Biochemist: The target is a DUF2017 family protein from Schaalia.

Target sequence: MLGEFRRSVGGYTTSISSDLNHLLRRLMNETLGILDEPAPLSEIVVAVTEPELTRESPDSPTLSRLLPDMSEDNDTAMELRALTEDYLRAEKSDRIRCVLDQLEEISQAGTTKIFVHHEAVWEWLSALNDMRLVLAEELHIVTDDDAERVHQRAQRGDNSRETMMSVVYECVTWWQDSLLQAMQAGMK

Starting minibinder: MDFEKILEELKKSLKNATEEQLKEIFKEFLKLWDVFSPDPYHSPFYEKLKEVFKEILEAYKELRKKKK

Computed backbone of the complex, before any changes:
């Protein structure tokens, strides 16, 4: 289903089955819709654009997960959000789109092997982490006990949506970790 | 890849940073944040990232005061 990331000349190699490729591309397109979707034309606000000194967390639970507070102090978190959120949102969208394009390319070629160039490794790490965060919100993962619940659910083998999402969360978590490990092993 | 060393080098670069240098440090730091933002795990590295955000914000505020 997923191949372990392995260091190779100029980057890293992995593989993905066609079924999981399709599922991840759907998840990535949904996430891009959340990150990029322009306001509906009927709700387009002619913006009063001004520099922000502070900004509150977004109302969307998924966006709040993708763009978490950067401090436990509320005033500090609001100041950091005003400085960073537009940049981070654009960067996340660009990185997910880059990975999505690669997944679409191998799907159209009917192949499973992926080469991640060393210049693209951060894009892959970021995109995979964002997929984990979106799935974590869908699965209501907040604590270590929740993560254990999801781990146990993934072992059930029933056909429920929650079991399928639990399996995908575990797979993507393992997949990202294998890339991090491959990057670190090359230091020796 | 030694992520702890990368973080410490970014922290050292904050000292006496110009506005343009601070923006570049911020962008590099945000790459680490974007990868190590663990949703169910509060890893020690993630907590270190939060502490560095406070240092970056303070440096930014000092530059804004001097600009005015």
């Amino acid at each position: 289903m997923l191949g372990e990331f392995r260091r190779s000349v100029g980057g890293y190699t992995t593989s993905i089955s066609s079924d999981l490729n399709h599922l991840l591309r759907r998840l990535m397109n949904e996430t891009l819709g959340i990150l990029d979707e322009p306001a509906p034309l009927s709700e387009i606000v002619v913006a009063v654009t001004e520099p922000e000194l502070t900004r509150e967390s977004p109302d969307s639970p998924t966006l709040s997960r993708l763009l978490p507070d950067m401090s436990e102090d509320n005033d500090t978190a609001m100041e950091l959000r005003a400085l960073t959120e537009d940049y981070l949102r654009a960067e996340k969208s660009d990185r997910i789109r880059c990975v999505l394009d690669q997944l679409e390319e191998i799907s159209q070629a009917g192949t499973t092997k992926i080469f991640v160039h060393h210049e693209a490794v951060w894009e892959w790490l970021s995109a995979l982490n964002d997929m984990r965060l979106v799935l974590a919100e869908e699965l209501h993962i907040v604590t270590d006990d929740d993560a254990e619940r999801v781990h146990q659910r993934a072992q059930r083998g029933d056909n429920s949506r929650e079991t399928m999402m639990s399996v995908v969360y575990e797979c993507v978590t393992w997949w990202q970790d294998s890339l991090l490990q491959a990057m670190q092993a090359g230091m020796k | 890849m030694d992520f702890e060393k990368i973080l410490e080098e970014l922290k050292k670069s904050l000292k006496n940073a110009t506005e343009e240098q601070l923006k570049e440090i911020f962008k590099e730091f945000l790459k680490l944040w974007d990868v190590f933002s663990p949703d169910p795990y509060h890893s020690p590295f993630y907590e270190k990232l939060k502490e560095v955000f406070k240092e970056i914000l303070e440096a930014y505020k000092e530059l804004r005061k001097k600009k005015k």

Structural biologist: Every structure here is a prediction, and each effect on binding comes from a calculation rather than an experiment.

Biochemist: What does F26Y/D39K/K50P do to the binder?

Structural biologist: Binder F26 rests on target L83 and T84, while D39 and K50 form salt bridges with target R132 and E72, respectively. The variant ranks lower than the start. Y26 adds a hydrogen bond to the L83 backbone, but both bridges disappear, and proline may disturb the binder's third helix.

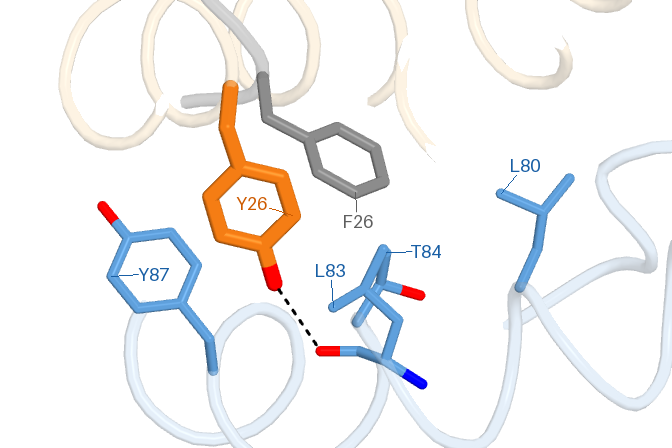
F26Y is shown with the old side chain gray, the new one orange, and target L80, L83, T84 and Y87 blue. Dashes in these pictures mark polar contacts in a single prediction; the description keeps to bonds found in a majority of the models.

Biochemist: And F53E?

Structural biologist: F53 lies against target M70 and L80. The ranking hardly moves, so the start remains the working design. Glutamate keeps only the M70 contact, suggesting that the ring is dispensable.

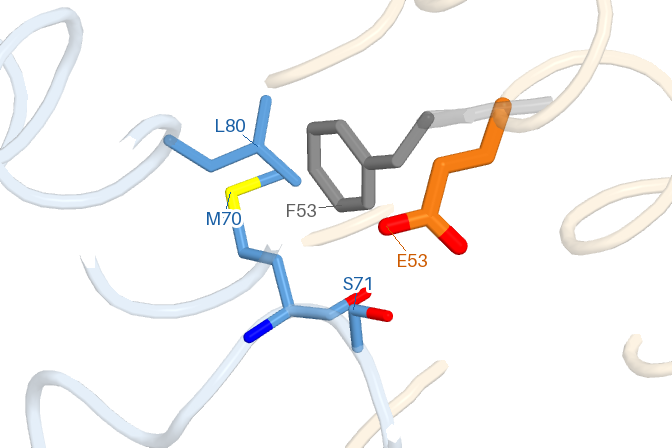
F53E appears beside target M70, S71 and L80.

Biochemist: How about L30M/K31W/F53L?

Structural biologist: L30 nestles among target T84, Y87 and L88, K31 meets W122, and F53 meets M70 and L80. This scores far below the start. Methionine trades T84 for M70, tryptophan adds target R95 and E123, and leucine keeps the partners of F53. Since position 53 tolerates even glutamate, the other swaps are likelier causes.

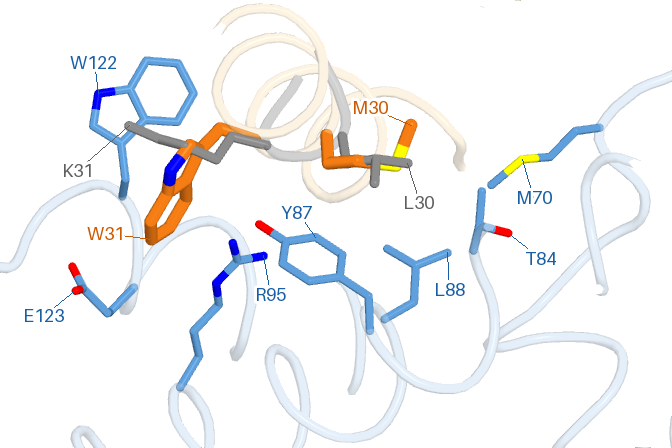
L30M and K31W are drawn with target M70, T84, Y87, L88, R95, W122 and E123.

Biochemist: What happens with L30F/D34N/F53Y?

Structural biologist: L30 and F53 sit as before. D34 makes salt bridges with target K92 and R95 and a hydrogen bond to S126, but lies near the like-charged D130. The swaps are predicted to weaken binding greatly. N34 exchanges the bridges for a hydrogen bond to K92, and Y53 keeps the same partners. F30 loses target T84 and Y87, perhaps because a ring fits poorly in leucine's place.

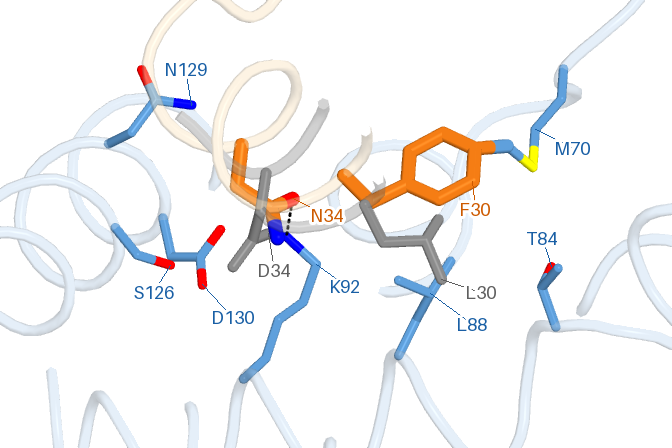
D34N and L30F are shown among target M70, T84, L88, K92, S126, N129 and D130.

Biochemist: What about H42Y?

Structural biologist: H42, in the binder's loop, has no stable partner on the target. The variant ranks higher and becomes the working design. Tyrosine reaches target L180, and covering that hydrophobic side chain probably outweighs the contacts lost elsewhere.

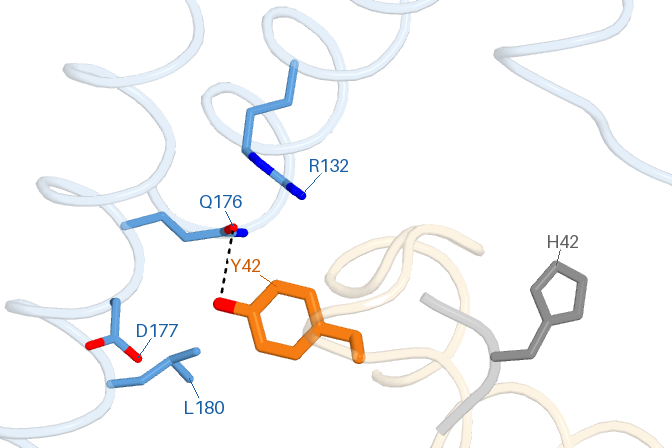
H42Y is shown near target R132, Q176, D177 and L180, with the old binder laid onto the new pose.

Biochemist: From there, F36I/Y41A/E47L?

Structural biologist: F36 touches target L180, Y41 now hydrogen-bonds to D177, and E47 sits near the similarly negative E72. The variant scores about level and isn't kept. I36 leaves L180 and bonds through its backbone to target N129, A41 loses D177, and L47 lies against E72. Relief of charge repulsion may offset the losses.

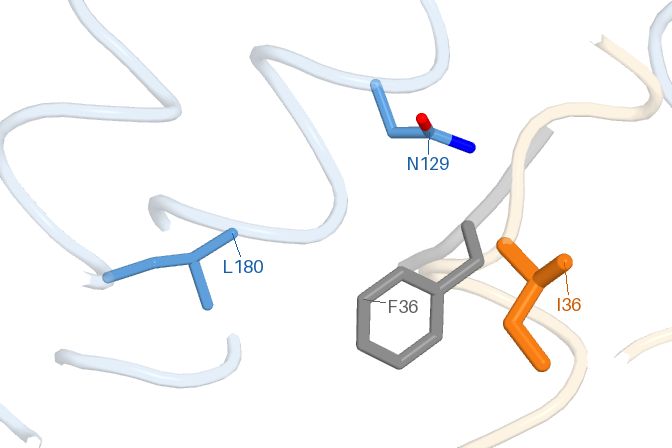
F36I appears with target N129 and L180.

Biochemist: How does F26L/D34M/S37G fare?

Structural biologist: F26 contacts target L83 and T84, D34 pairs with K92 and R95, and S37 grazes N129 and L133. This is predicted to strengthen binding, and all three swaps carry forward. L26 keeps the same partners, and G37 has no steady one. M34 stretches along target L88, E91, K92 and R95, retaining a backbone hydrogen bond to N129. Methionine may suit the carbon stems of those charged residues while avoiding repulsion from target D130, though its effect isn't isolated.

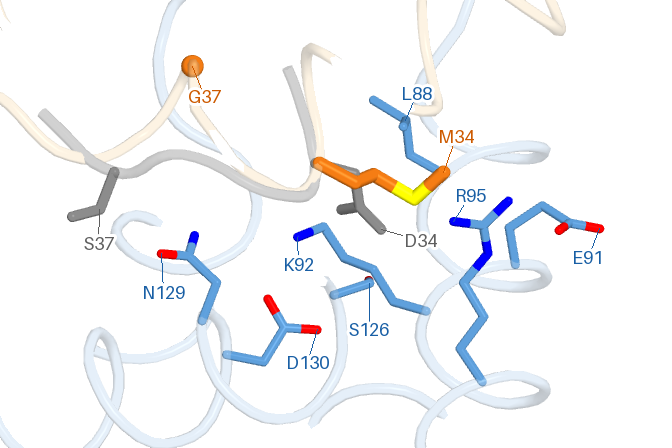
D34M and S37G are drawn with target L88, E91, K92, R95, S126, N129 and D130.

Biochemist: And L30I/L32N/F53M?

Structural biologist: L30 sits on target T84, Y87 and L88, L32 on W122, and F53 on M70, L80 and now T84. The variant ranks much lower than the working design. I30 loses L88, N32 only skims W122, and M53 loses T84. Thinner hydrophobic packing is a plausible cause.

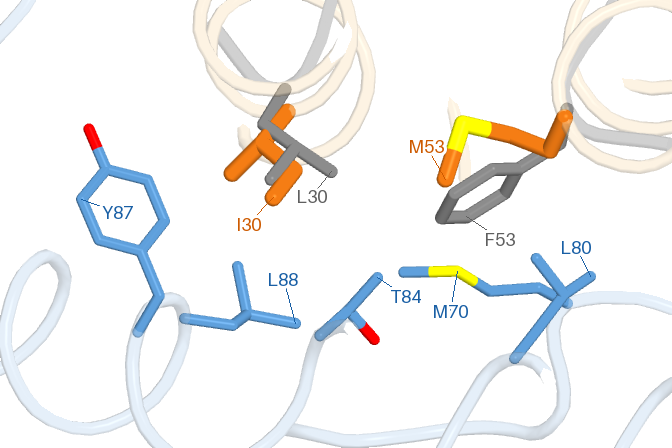
L30I and F53M appear among target M70, L80, T84, Y87 and L88.

Biochemist: What comes of W33F/M34W/L57I?

Structural biologist: W33 covers target M70 and L88, M34 spans L88, E91, K92 and R95, and L57 meets T76, E79 and L80. This scores far below the working design. The binder can't be placed reliably, so no contacts explain the result. Crowding by tryptophan at 34 is only a guess.

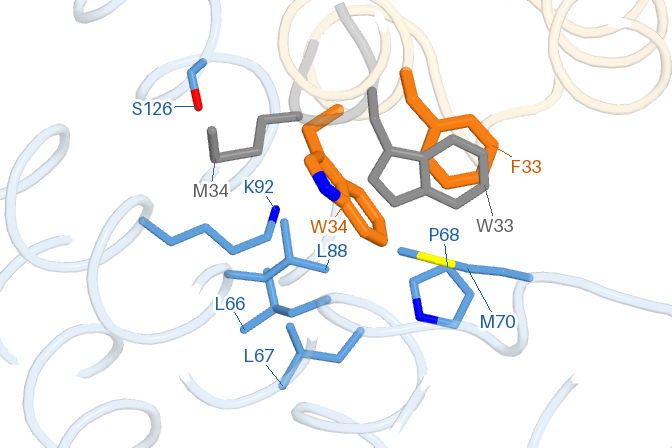
M34W and W33F are shown with target L66, L67, P68, M70, L88, K92 and S126.

Biochemist: What about K31R?

Structural biologist: K31 leans on target W122. Predicted binding is essentially unchanged, and lysine stays. Arginine meets the same ring, presumably because both offer a long, positively charged side chain.

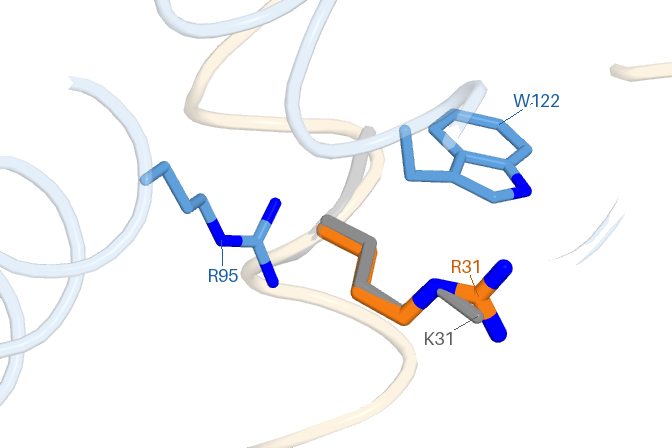
K31R is drawn beside target R95 and W122.

Biochemist: And K31W/K50D/K54T?

Structural biologist: Besides K31 on target W122, K50 pairs with E72, and K54 just reaches T76. The variant ranks lower. W31 adds target R95, D50 hydrogen-bonds to S71 and the E72 backbone, and T54 makes only glancing contact. The new bonds may not repay the lost salt bridge, and binder M1 also leaves target W122 and M183.

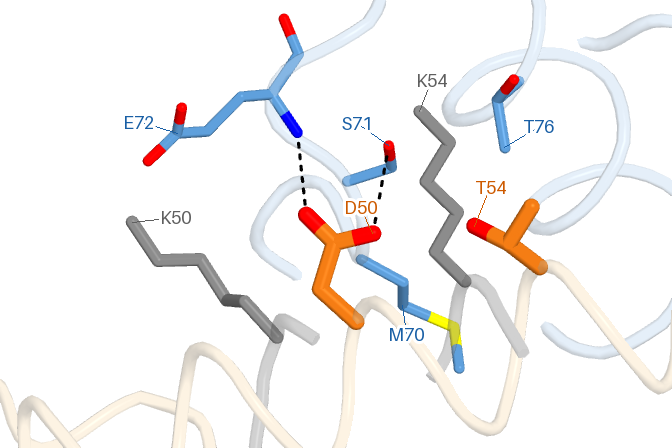
K50D and K54T appear with target M70, S71, E72 and T76.

Biochemist: How does F36A/F53Y/L57F compare?

Structural biologist: F36 covers target L180, F53 touches M70, L80 and T84, and L57 touches T76, E79 and L80. The combination is predicted to weaken binding sharply. Alanine loses L180, and tyrosine loses T84. F57 adds target L83, but the salt bridge from binder K61 to E79 goes. Since an earlier variant gives up the F36 contact without an overall penalty, bulk at 57 may share the blame.

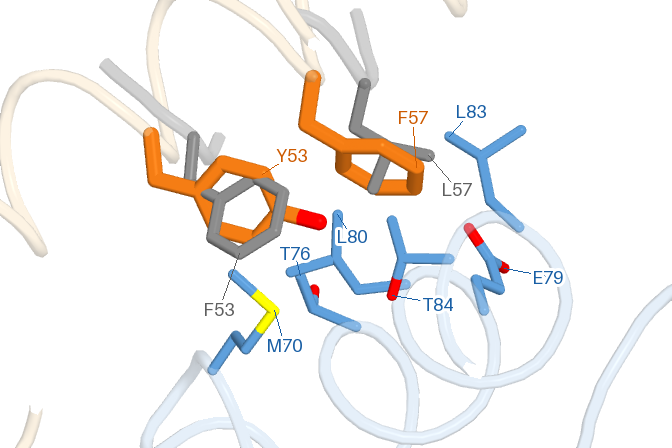
L57F and F53Y are shown against target M70, T76, E79, L80, L83 and T84.

Biochemist: What does P38G/Y41K/F53L do?

Structural biologist: P38 rests on target P68 and L133, Y41 now only brushes R132, and F53 sits as before. It ranks about even, leaving the working design unchanged. K41 gains target T173 and a salt bridge with D177, possibly balancing looser packing at G38 and the loss of target T84 by L53.

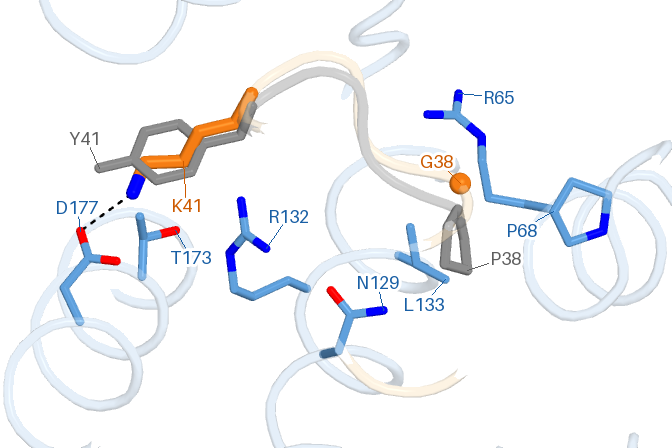
Y41K and P38G are drawn with target R65, P68, N129, R132, L133, T173 and D177.

Biochemist: And L30M/K61E/R64W?

Structural biologist: L30 contacts target T84, Y87 and L88, K61 pairs with E79, and R64 grazes target L53 and L83. The variant scores far below the working design. M30 shifts onto target M70, leaving T84 and Y87, while E61 faces a like charge and W64 finds no stable partner. Altered packing and repulsion could both contribute.

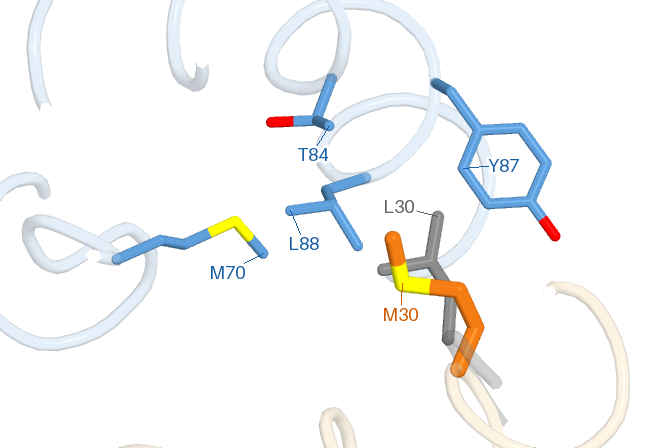
L30M appears among target M70, T84, Y87 and L88.

Biochemist: How about D39N/P40R/Y41N?

Structural biologist: In the loop, D39 forms a salt bridge with target R132, Y41 brushes that arginine, and P40 has no steady contact. This scores above the working design and replaces it. N39 still touches R132, N41 skims target T173, and R40 gains a salt bridge with D144 and a hydrogen bond to the V142 backbone. Hydrogen bonds also appear from binder Y42 to target D177, and from the V35 and G37 backbones to target Q176 and N129. Arginine's reach and a resettled loop probably both help.

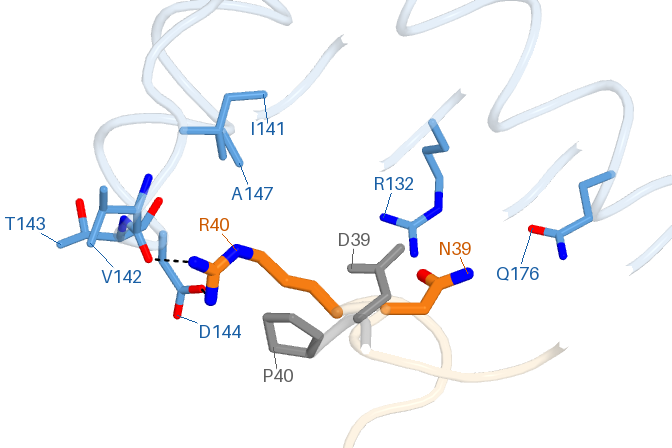
P40R and D39N are shown with target R132, I141, V142, T143, D144, A147 and Q176.

Biochemist: What happens with K54E?

Structural biologist: K54 lies at the edge of target T76 and L80. The swap is predicted to weaken binding. Glutamate gains a hydrogen bond to target S71 and packs against T76, yet the new V35 and G37 backbone bonds vanish, as does the contact of N39 with target R132. Added negative charge near an acidic stretch of the target might shift the binder.

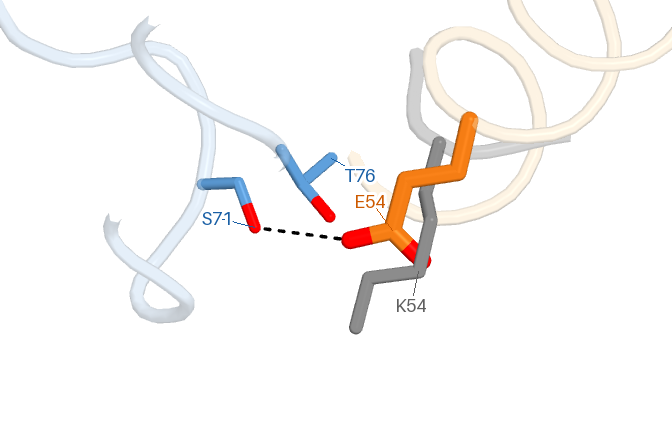
K54E is drawn beside target S71 and T76.

Biochemist: And F3I/V35I/R40K?

Structural biologist: F3 sits among target W122, L180, M183 and Q184, V35 against W122 and L125, and R40 at V142 and D144. The variant ranks far lower. Neither I3 nor K40 holds a steady contact, while I35 keeps its packing but loses the backbone bond to target Q176. Though the swaps look conservative, the ring's breadth and arginine's hydrogen-bonding tip may be hard to replace.

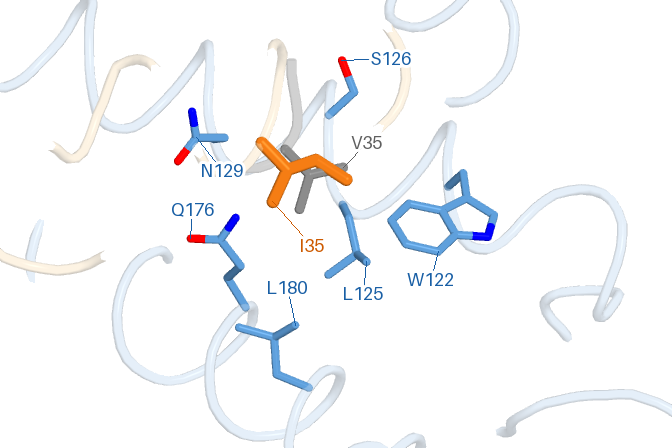
V35I appears with target W122, L125, S126, N129, Q176 and L180.

Biochemist: What about P44K?

Structural biologist: P44, early in the third helix, has no stable target contact. The variant scores about the same and isn't adopted. Lysine finds no partner either, which probably explains the indifference.

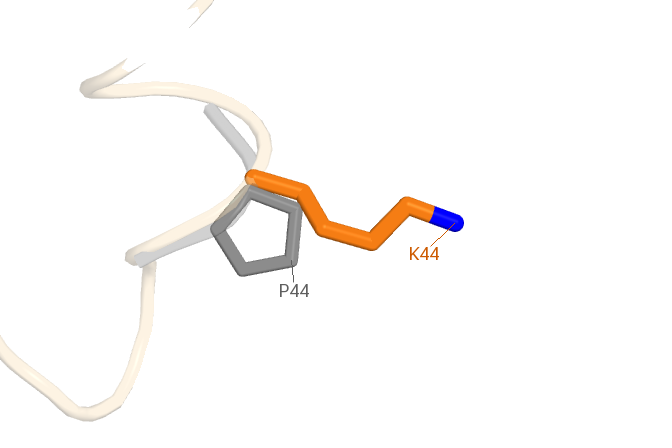
P44K is shown with no target residue close enough to draw.

Biochemist: Which design is best overall?

Structural biologist: The one carrying F26L/D34M/S37G/D39N/P40R/Y41N/H42Y. It ranks far higher than the start, and its interface is confidently predicted.

Final sequence: MDFEKILEELKKSLKNATEEQLKEILKEFLKLWMVFGPNRNYSPFYEKLKEVFKEILEAYKELRKKKK

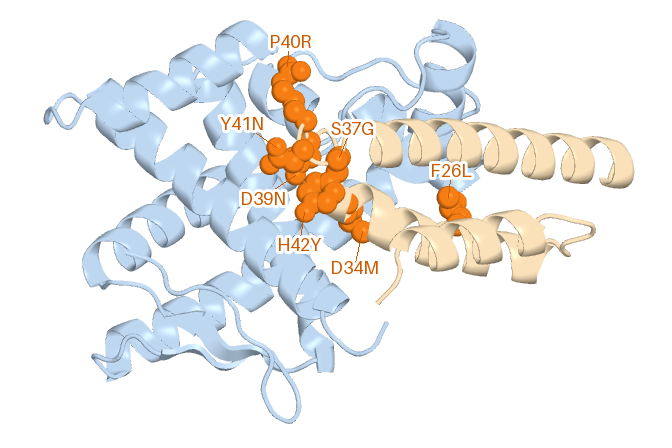
The final complex has the target pale blue and the binder pale orange, with side chains that differ from the start as orange spheres.

Biochemist: So what does this target want from a binder?

Structural biologist: The predictions favor a closely fitted hydrophobic face. Binder L26, L30 and W33 cover the target patch of M70, L83, T84, Y87 and L88, with flexible M34 alongside K92 and R95. Binder F3, L32 and V35 gather around target W122. In the loop, they favor tyrosine at 42 against target L180, the only gain traced to a single swap, and arginine at 40 reaching target V142 and D144. On the third helix, they favor keeping leucine at 57 and lysines at 50, 54 and 61, along the target stretch bearing E72 and E79.

Binder positions 41, 44 and 53 look more forgiving. The predictions argue against acids in place of those lysines, and against shrinking F3 or enlarging M34 or L57, though most of that evidence comes from combined swaps. The same caution applies to L30, but every variant replacing it ranks far lower, even with another hydrophobic side chain.